User: The target is ribonuclease H from Campylobacterota: MKNLTIYCDGACSGNPGRAGSGLALFYDEAKEPILIYGKYLESGTNNIAELNALLRALQIAYKNLDEYQNITIKTDSKYSLDSITKWAYNWERNGWKKKGGEIKNLELIKKSFNLYRHLKDRVSIEYVKGHAGVDGNELADEMARFAIRDRVVGWSRYNN

The starting design is a 64-residue minibinder: MLTAEQLFDENFDHYLRRFFALEEARRRRGGRRSRRLDEAERELEREMKAFFARVRALEAEEAQ

Backbone model:
Amino acid sequence: MKNLTIYCDGACSGNPGRAGSGLALFYDEAKEPILIYGKYLESGTNNIAELNALLRALQIAYKNLDEYQNITIKTDSKYSLDSITKWAYNWERNGWKKKGGEIKNLELIKKSFNLYRHLKDRVSIEYVKGHAGVDGNELADEMARFAIRDRVVGWSRYNN
Amino acid sequence: MLTAEQLFDENFDHYLRRFFALEEARRRRGGRRSRRLDEAERELEREMKAFFARVRALEAEEAQ
């Protein structure tokens, strides 16, 4: 049984502000994690960066479904987790509208939710407490901050 | 020349759009079977497998 664990994180300097996203991929057979960063935005939000990171994690999980029997995505964003795994079900039933106004980040949420629904029997998304010494989450956070530092717009693999 | 990450990023949305269009078409049929939709799904699965194989091959080259 091969496992893949994907940590994803977003960062933003201010709100709104410069934003970026990062991931750390732990393949069972690999000695080192794969580090990915990007989606720099000159004026984004923390929640946008978190959603971008989660969407990329879902895409990578989908790419790996045939090779890895256990795929877990870990995020420290309750907003991203709840939006995709909990609230989007109700929003979809209600025609993607909520009482009291528009759903923020709707296009990212719709795209992520549609992919998650396809994957949910194969891929789990779990909360991890941020800034609590979880090495994979700290690596993903570092990659998100590097995406901001280096203004990396497209997704790129980080190499030392 | 495209990196593996660029190839994946630029093409994955195309496959997702087609996949979700097929899911929507099945929803409109109320779950009734359709040979046309079944064939389209198999074709899309073959295309996605080939695409992921290309991405993985490029990843392997970049790791050298």
């Amino acid at each position: 049984m091969k496992n893949l664990t994907i940590y994803c994180d977003g960062a933003c300097s201010g709100n709104p502000g410069r934003a970026g996203s990062g991931l750390a991929l732990f393949y069972d057979e690999a000695k080192e994690p794969i580090l990915i960063y990007g989606k720099y935005l000159e004026s984004g939000t923390n929640n946008i960066a978190e959603l971008n990171a989660l969407l990329r994690a879902l895409q990578i999980a989908y790419k790996n479904l045939d090779e890895y029997q256990n795929i877990t995505i870990k995020t420290d964003s309750k907003y991203s987790l709840d939006s995709i795994t909990k609230w989007a079900y109700n929003w979809e039933r209600n025609g993607w509208k909520k009482k009291g106004g528009e759903i923020k980040n709707l296009e990212l949420i719709k795209k992520s939710f549609n992919l998650y629904r396809h994957l949910k029997d194969r891929v789990s998304i779990e909360y991890v407490k941020g800034h609590a010494g979880v090495d994979g989450n700290e690596l993903a956070d570092e990659m998100a901050r590097f995406a901001i530092r280096d203004r990396v717009v497209g997704w790129s693999r980080y190499n030392n | 020349m495209l990196t593996a990450e660029q190839l994946f990023d630029e093409n994955f949305d195309h496959y997702l759009r087609r996949f979700f269009a097929l899911e929507e078409a099945r929803r409109r049929r109320g779950g009734r079977r359709s040979r046309r939709l079944d064939e389209a799904e198999r074709e899309l699965e073959r295309e996605m497998k080939a695409f992921f194989a290309r991405v993985r091959a490029l990843e392997a080259e970049e790791a050298q």

Where do they meet?

Reply: The binder's two helices lie across a mostly helical site. It includes target R56 to K63 and K111 to H118, with strand residues I36, W155 and S156 at one end. All structures and binding effects here are computed by a model, not measured.

User: Trial 1 is D9→N + D13→A, in helix 1. What happens?

Reply: The predicted effect is strongly negative. Binder D9 pairs with target R56 and touches W155, while binder D13 pairs with target K111. With both charges gone, the model cannot place the binder reliably, suggesting that at least one salt bridge matters.

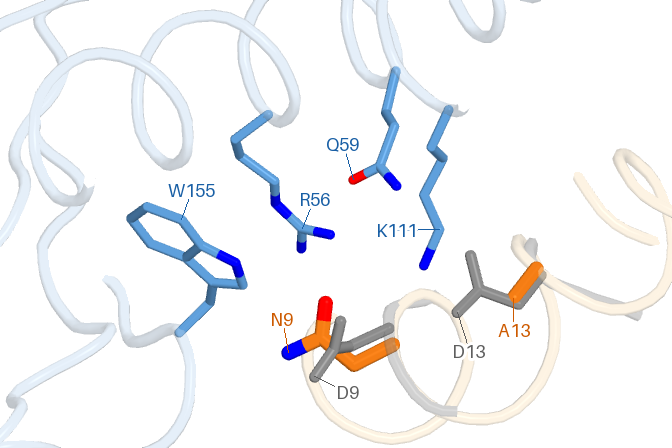
D9→N + D13→A overlaid on the earlier pose, with old side chains gray, new ones orange, and target R56, Q59, K111 and W155 blue. Dashes in these pictures mark polar contacts in a single prediction; the discussion ignores those that don't recur across predictions.

User: And trial 2, E5→Q + V55→D?

Reply: The design is less likely to bind, by the model. Binder E5 rests against target I36 and S156 and forms a salt bridge with target R56, which neutral glutamine cannot keep. Binder V55, in helix 2, only grazes target K63. The new pose is uncertain, and either mutation could be responsible.

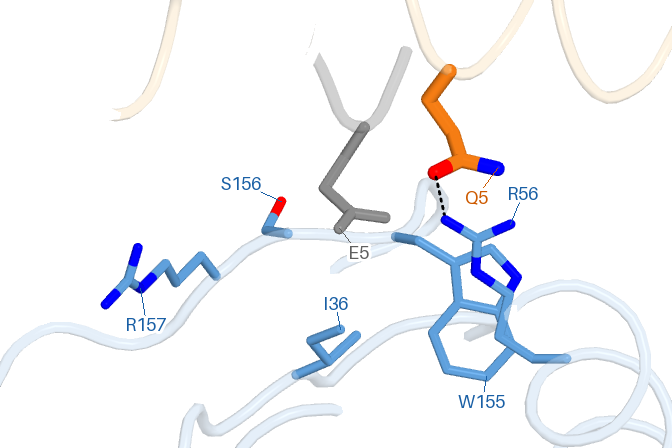
E5→Q near target I36, R56 and S156.

User: What about E5→Q + E23→D in trial 3?

Reply: The predicted effect is again negative, with no dependable pose. Binder E23 hardly reaches target H118, so the shared E5→Q is a plausible cause, though it is never tested alone.

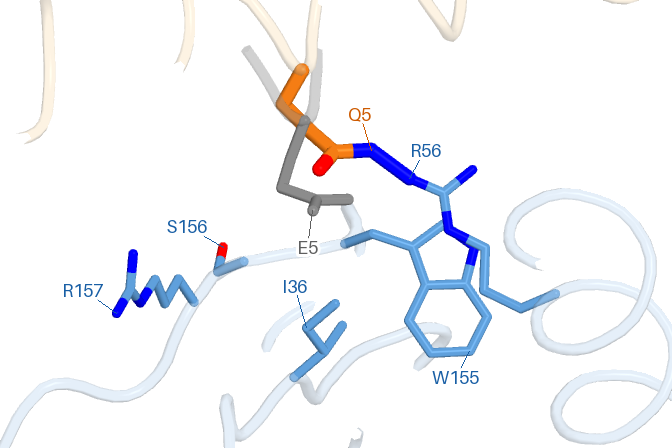
E5→Q beside target R56, W155 and S156.

User: How does trial 4, F8→L, fare?

Reply: Binding becomes less likely, by the model. Binder F8, in helix 1, nestles among target R56, Q59, I60 and K63. Leucine probably covers less of that surface than the ring does, although its placement is unresolved.

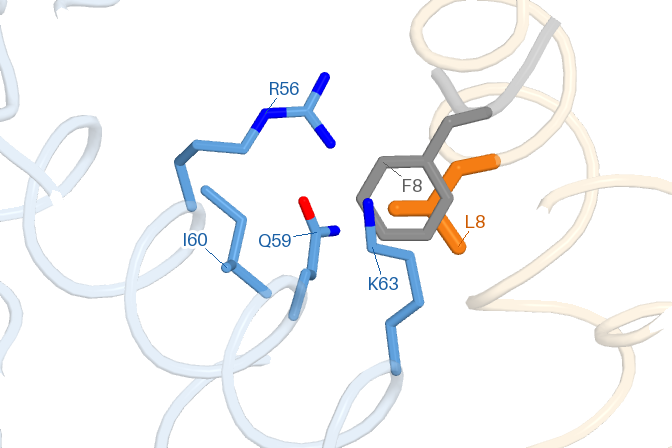
F8→L among target R56, Q59, I60 and K63.

User: Trial 5 makes F19→H + R56→Y in the binder. The result?

Reply: It has a negative predicted effect. Binder F19 leans on target H118, and binder R56 pairs with target E67. The mutations make the first position more polar and remove the second's charge, but no reliable pose separates their roles.

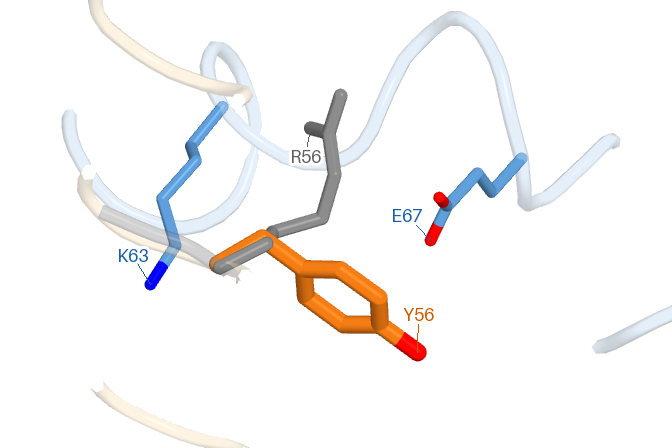
Binder R56→Y overlaid on the earlier pose, near target K63 and E67.

User: What does F8→V do in trial 6?

Reply: By the model, binding is far less likely, and no clear pose emerges. Short, branched valine presumably fills little of the ring's space against target Q59 and I60, and it also suits helices poorly.

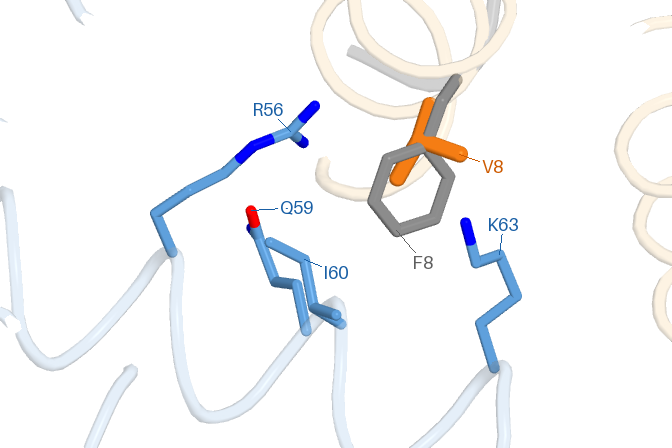
F8→V with target R56, Q59, I60 and K63.

User: And trial 7, E5→D + F19→I?

Reply: The predicted effect is about neutral, so the starting design remains the current lead. Binder D5 keeps the salt bridge to target R56 and touches W155 instead of I36 and S156. Binder position 19 trades target H118 for Y62.

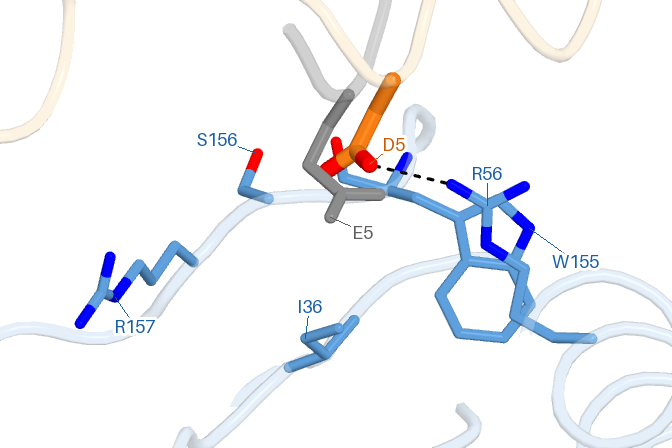
E5→D near target I36, R56, W155 and S156.

User: Trial 8 is F8→N. What follows?

Reply: The model makes this design less likely to bind and leaves its pose uncertain. A small polar amide seems a poor substitute for a ring lying against target I60 and the neighboring side chains.

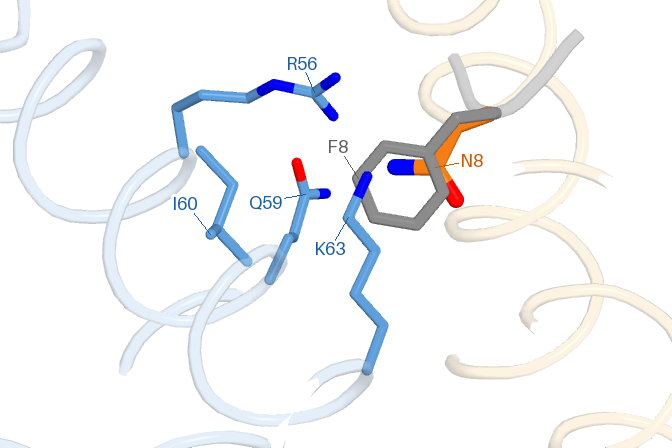
F8→N facing target R56, Q59, I60 and K63.

User: What about trial 9, F19→I + E23→M?

Reply: The predicted effect is strongly positive, and this becomes the current lead. In helix 1, I19 touches both target Y62 and H118. Binder M23 lies against target N114 and R117, where glutamate only skimmed H118, and binder F20 gains target K111. Flexible, nonpolar methionine may pack better here. Since F19→I also appears in neutral trial 7, M23 is a tempting explanation, but neither mutation is isolated.

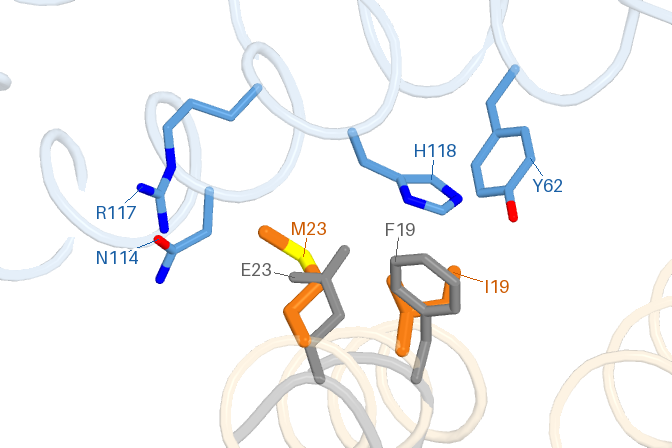
F19→I + E23→M with target Y62, N114, R117 and H118.

User: How does F20→T turn out in trial 10?

Reply: The design is more likely to bind, by the model, and T20 is kept. Binder F20 touches target K111, N114 and L115, whereas threonine retains only N114. However, binder L16 gains target L55, binder I19 gains target L115, and binder D9 hydrogen-bonds to the backbone of target W155. Less bulk may let helix 1 settle better.

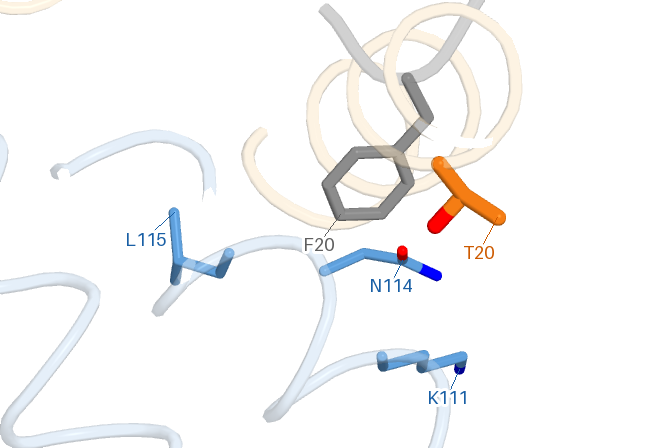
F20→T beside target K111, N114 and L115.

User: Trial 11 combines R17→P + K49→R. What happens?

Reply: The predicted effect is positive, and both carry forward. In helix 2, K49 scarcely reaches target D66, while arginine forms a salt bridge with it, perhaps through its longer reach. Binder I19 loses target Y62. Binder position 17 has no lasting target contact before or after, so contacts do not reveal proline's role.

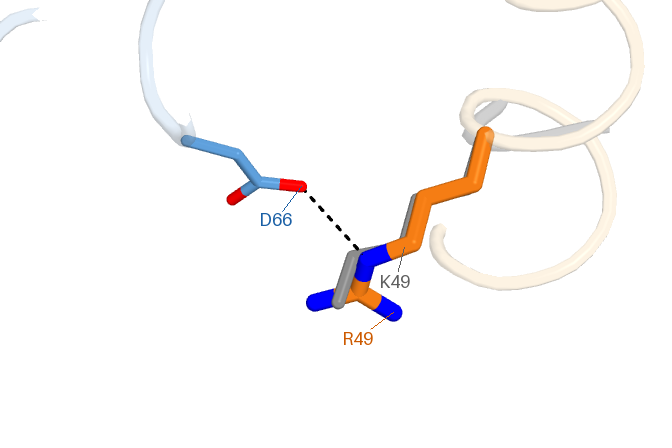
K49→R near target D66.

User: And F8→W in trial 12?

Reply: This is less likely to bind than the current lead, by the model. Tryptophan touches the same target residues as phenylalanine, so those contacts do not explain it. Its bulk may shift the binder, whose R27 now approaches the like-charged target R93.

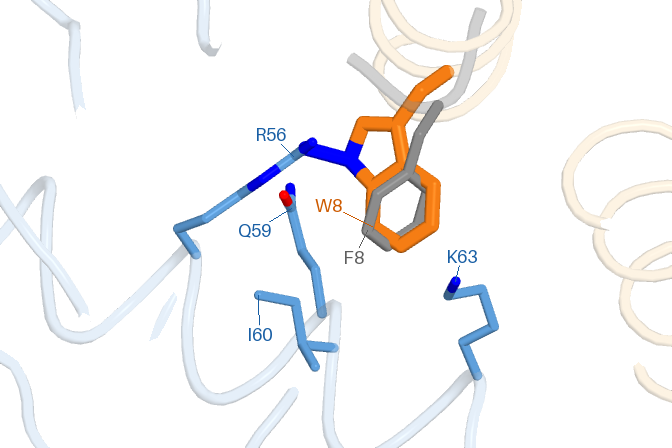
F8→W among target R56, Q59, I60 and K63.

User: What does trial 13, E41→Y, give?

Reply: A negative predicted effect. Both side chains reach from helix 2 to target H118, leaving the cause unclear, though an acid may suit that histidine better than a bulky ring.

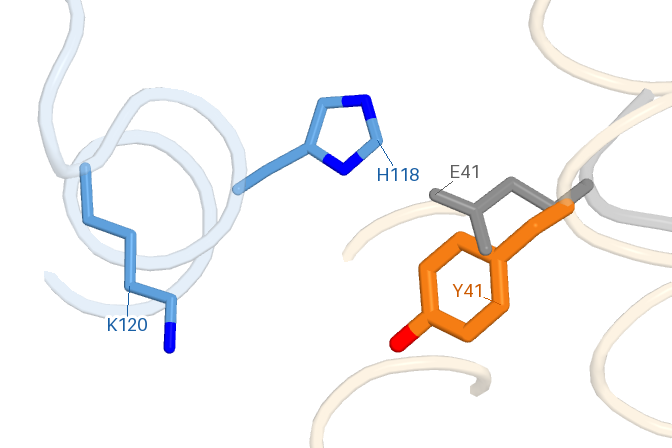
E41→Y near target H118 and K120.

User: How about L44→H + E59→D in trial 14?

Reply: Binding is far less likely, by the model, with no trustworthy pose. Binder E59 pairs with target K63, which shorter aspartate may struggle to reach. Binder L44 has no stable target contact, so histidine might instead disturb the binder's own packing.

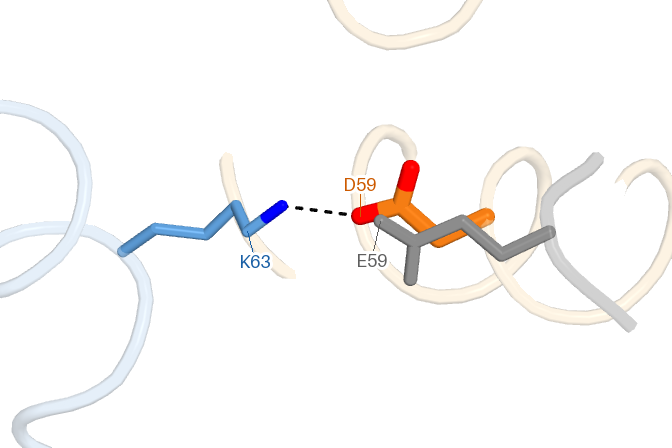
E59→D beside target K63.

User: Trial 15 is F8→L + F52→A. The outcome?

Reply: The predicted effect is negative. Binder L8 keeps the ring's neighbors, but A52 in helix 2 loses target Y62 and retains only K63. Binder I19 also slips from target L115 and H118 to N114. A new hydrogen bond from binder T20 to target N114 apparently does not compensate.

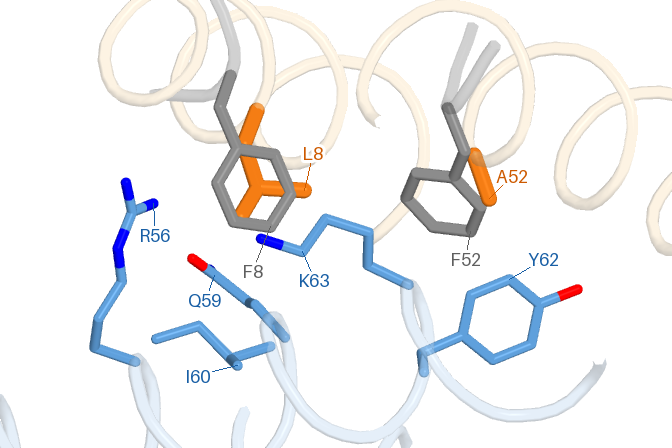
F8→L + F52→A with target R56, Q59, I60, Y62 and K63.

User: And trial 16, F12→S?

Reply: The prediction is essentially unchanged, so the current lead keeps F12. That ring in helix 1 covers target Q59, Y62 and L115, while serine merely brushes Q59. Binder Y15 may make up the difference by hydrogen-bonding to target Q59 and resting on Y62.

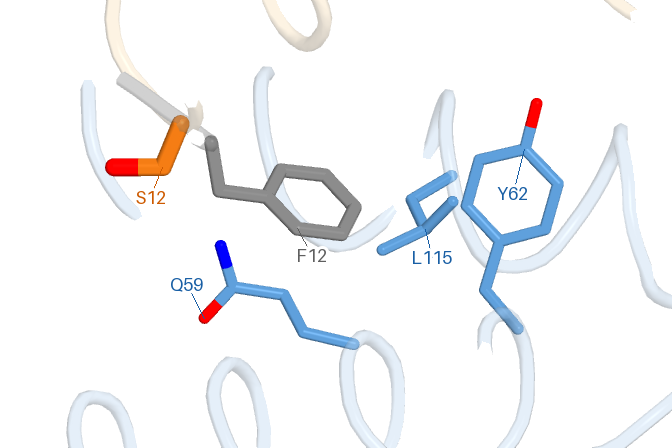
F12→S near target Q59, Y62 and L115.

User: What comes of E10→R + R27→H in trial 17?

Reply: By the model, binding is more likely, and both join the current lead. Binder H27 still touches and hydrogen-bonds to target E92, though arginine's salt bridge is gone. Binder position 10 makes no persistent target contact either way. The contacts offer no clear reason for the gain.

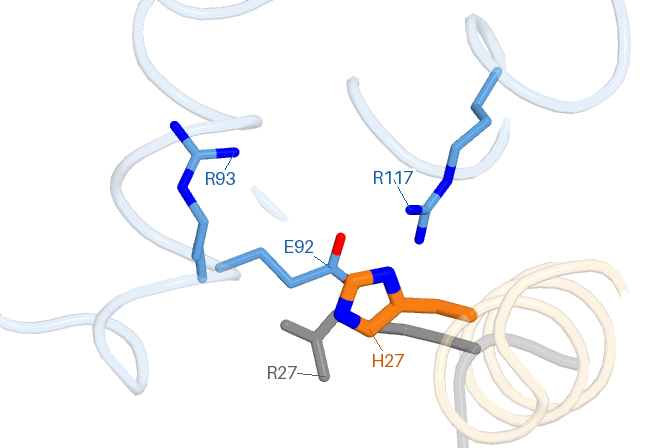
R27→H with target E92, R93 and R117.

User: Trial 18 is N11→D + H27→R. What happens?

Reply: The predicted effect is roughly neutral, and neither is kept. Binder R27 regains its salt bridge to target E92 but sits near positive target R117, which may offset it. Binder position 11 has no steady partner on the target in either form.

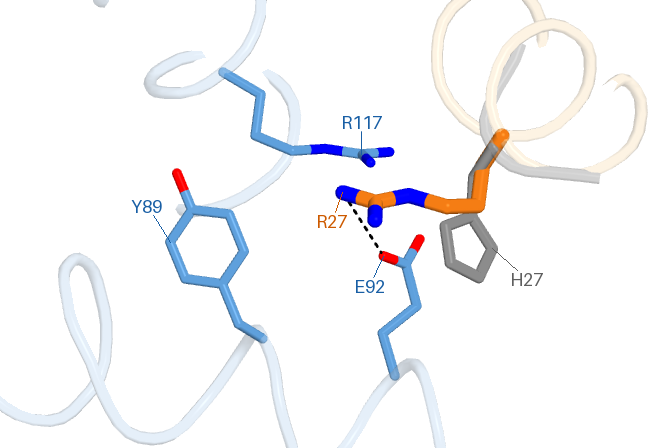
H27→R near target Y89, E92 and R117.

User: And the binder's E41→I + R56→P in trial 19?

Reply: The predicted effect is strongly negative, and the pose is unresolved. In the current lead, E41 touches target H118, and binder R56 hydrogen-bonds to the backbone of target K63. Proline cannot donate that bond and may bend helix 2, although losing the acid could also contribute.

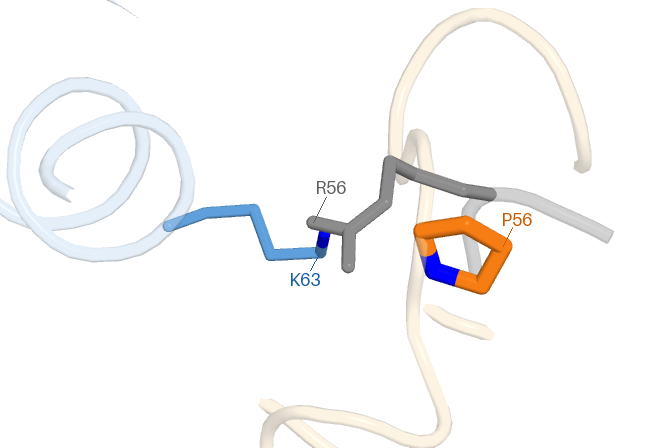
Binder R56→P beside target K63.

User: Which design is best overall?

Reply: The lead from trial 17, which the model places confidently and finds far more likely to bind than the start. It carries E10→R + R17→P + F19→I + F20→T + E23→M + R27→H + K49→R.

Its sequence is: MLTAEQLFDRNFDHYLPRITALMEARHRRGGRRSRRLDEAERELEREMRAFFARVRALEAEEAQ

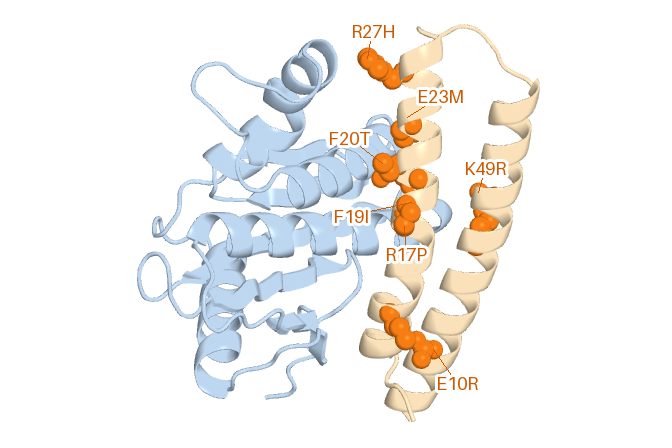
The final complex, with the target pale blue, the binder pale orange and side chains that differ from the start as orange spheres.

User: So what does this target want from a binder?

Reply: Along helix 1, the predictions favor phenylalanine at position 8, against target R56, Q59, I60 and K63, with acids at binder positions 5 and 9 near target R56 and W155. Farther along, they favor nonpolar I19 and M23 together against target N114, L115, R117 and H118, and small threonine at binder position 20. Binder position 12 tolerates serine, and 27 appears to accept histidine or arginine.

In helix 2, the favored design sets M48 and F52 against target Y62 and E41 against target H118. It pairs R49 with target D66 and E59 with target K63.

The predictions argue against smaller, larger or polar replacements for binder F8, and against tyrosine at 41. With less certainty, because these mutations come in pairs, they discourage neutralizing the acids at binder positions 5, 9 and 13, trimming F52 or E59, and replacing binder R56 with tyrosine or proline.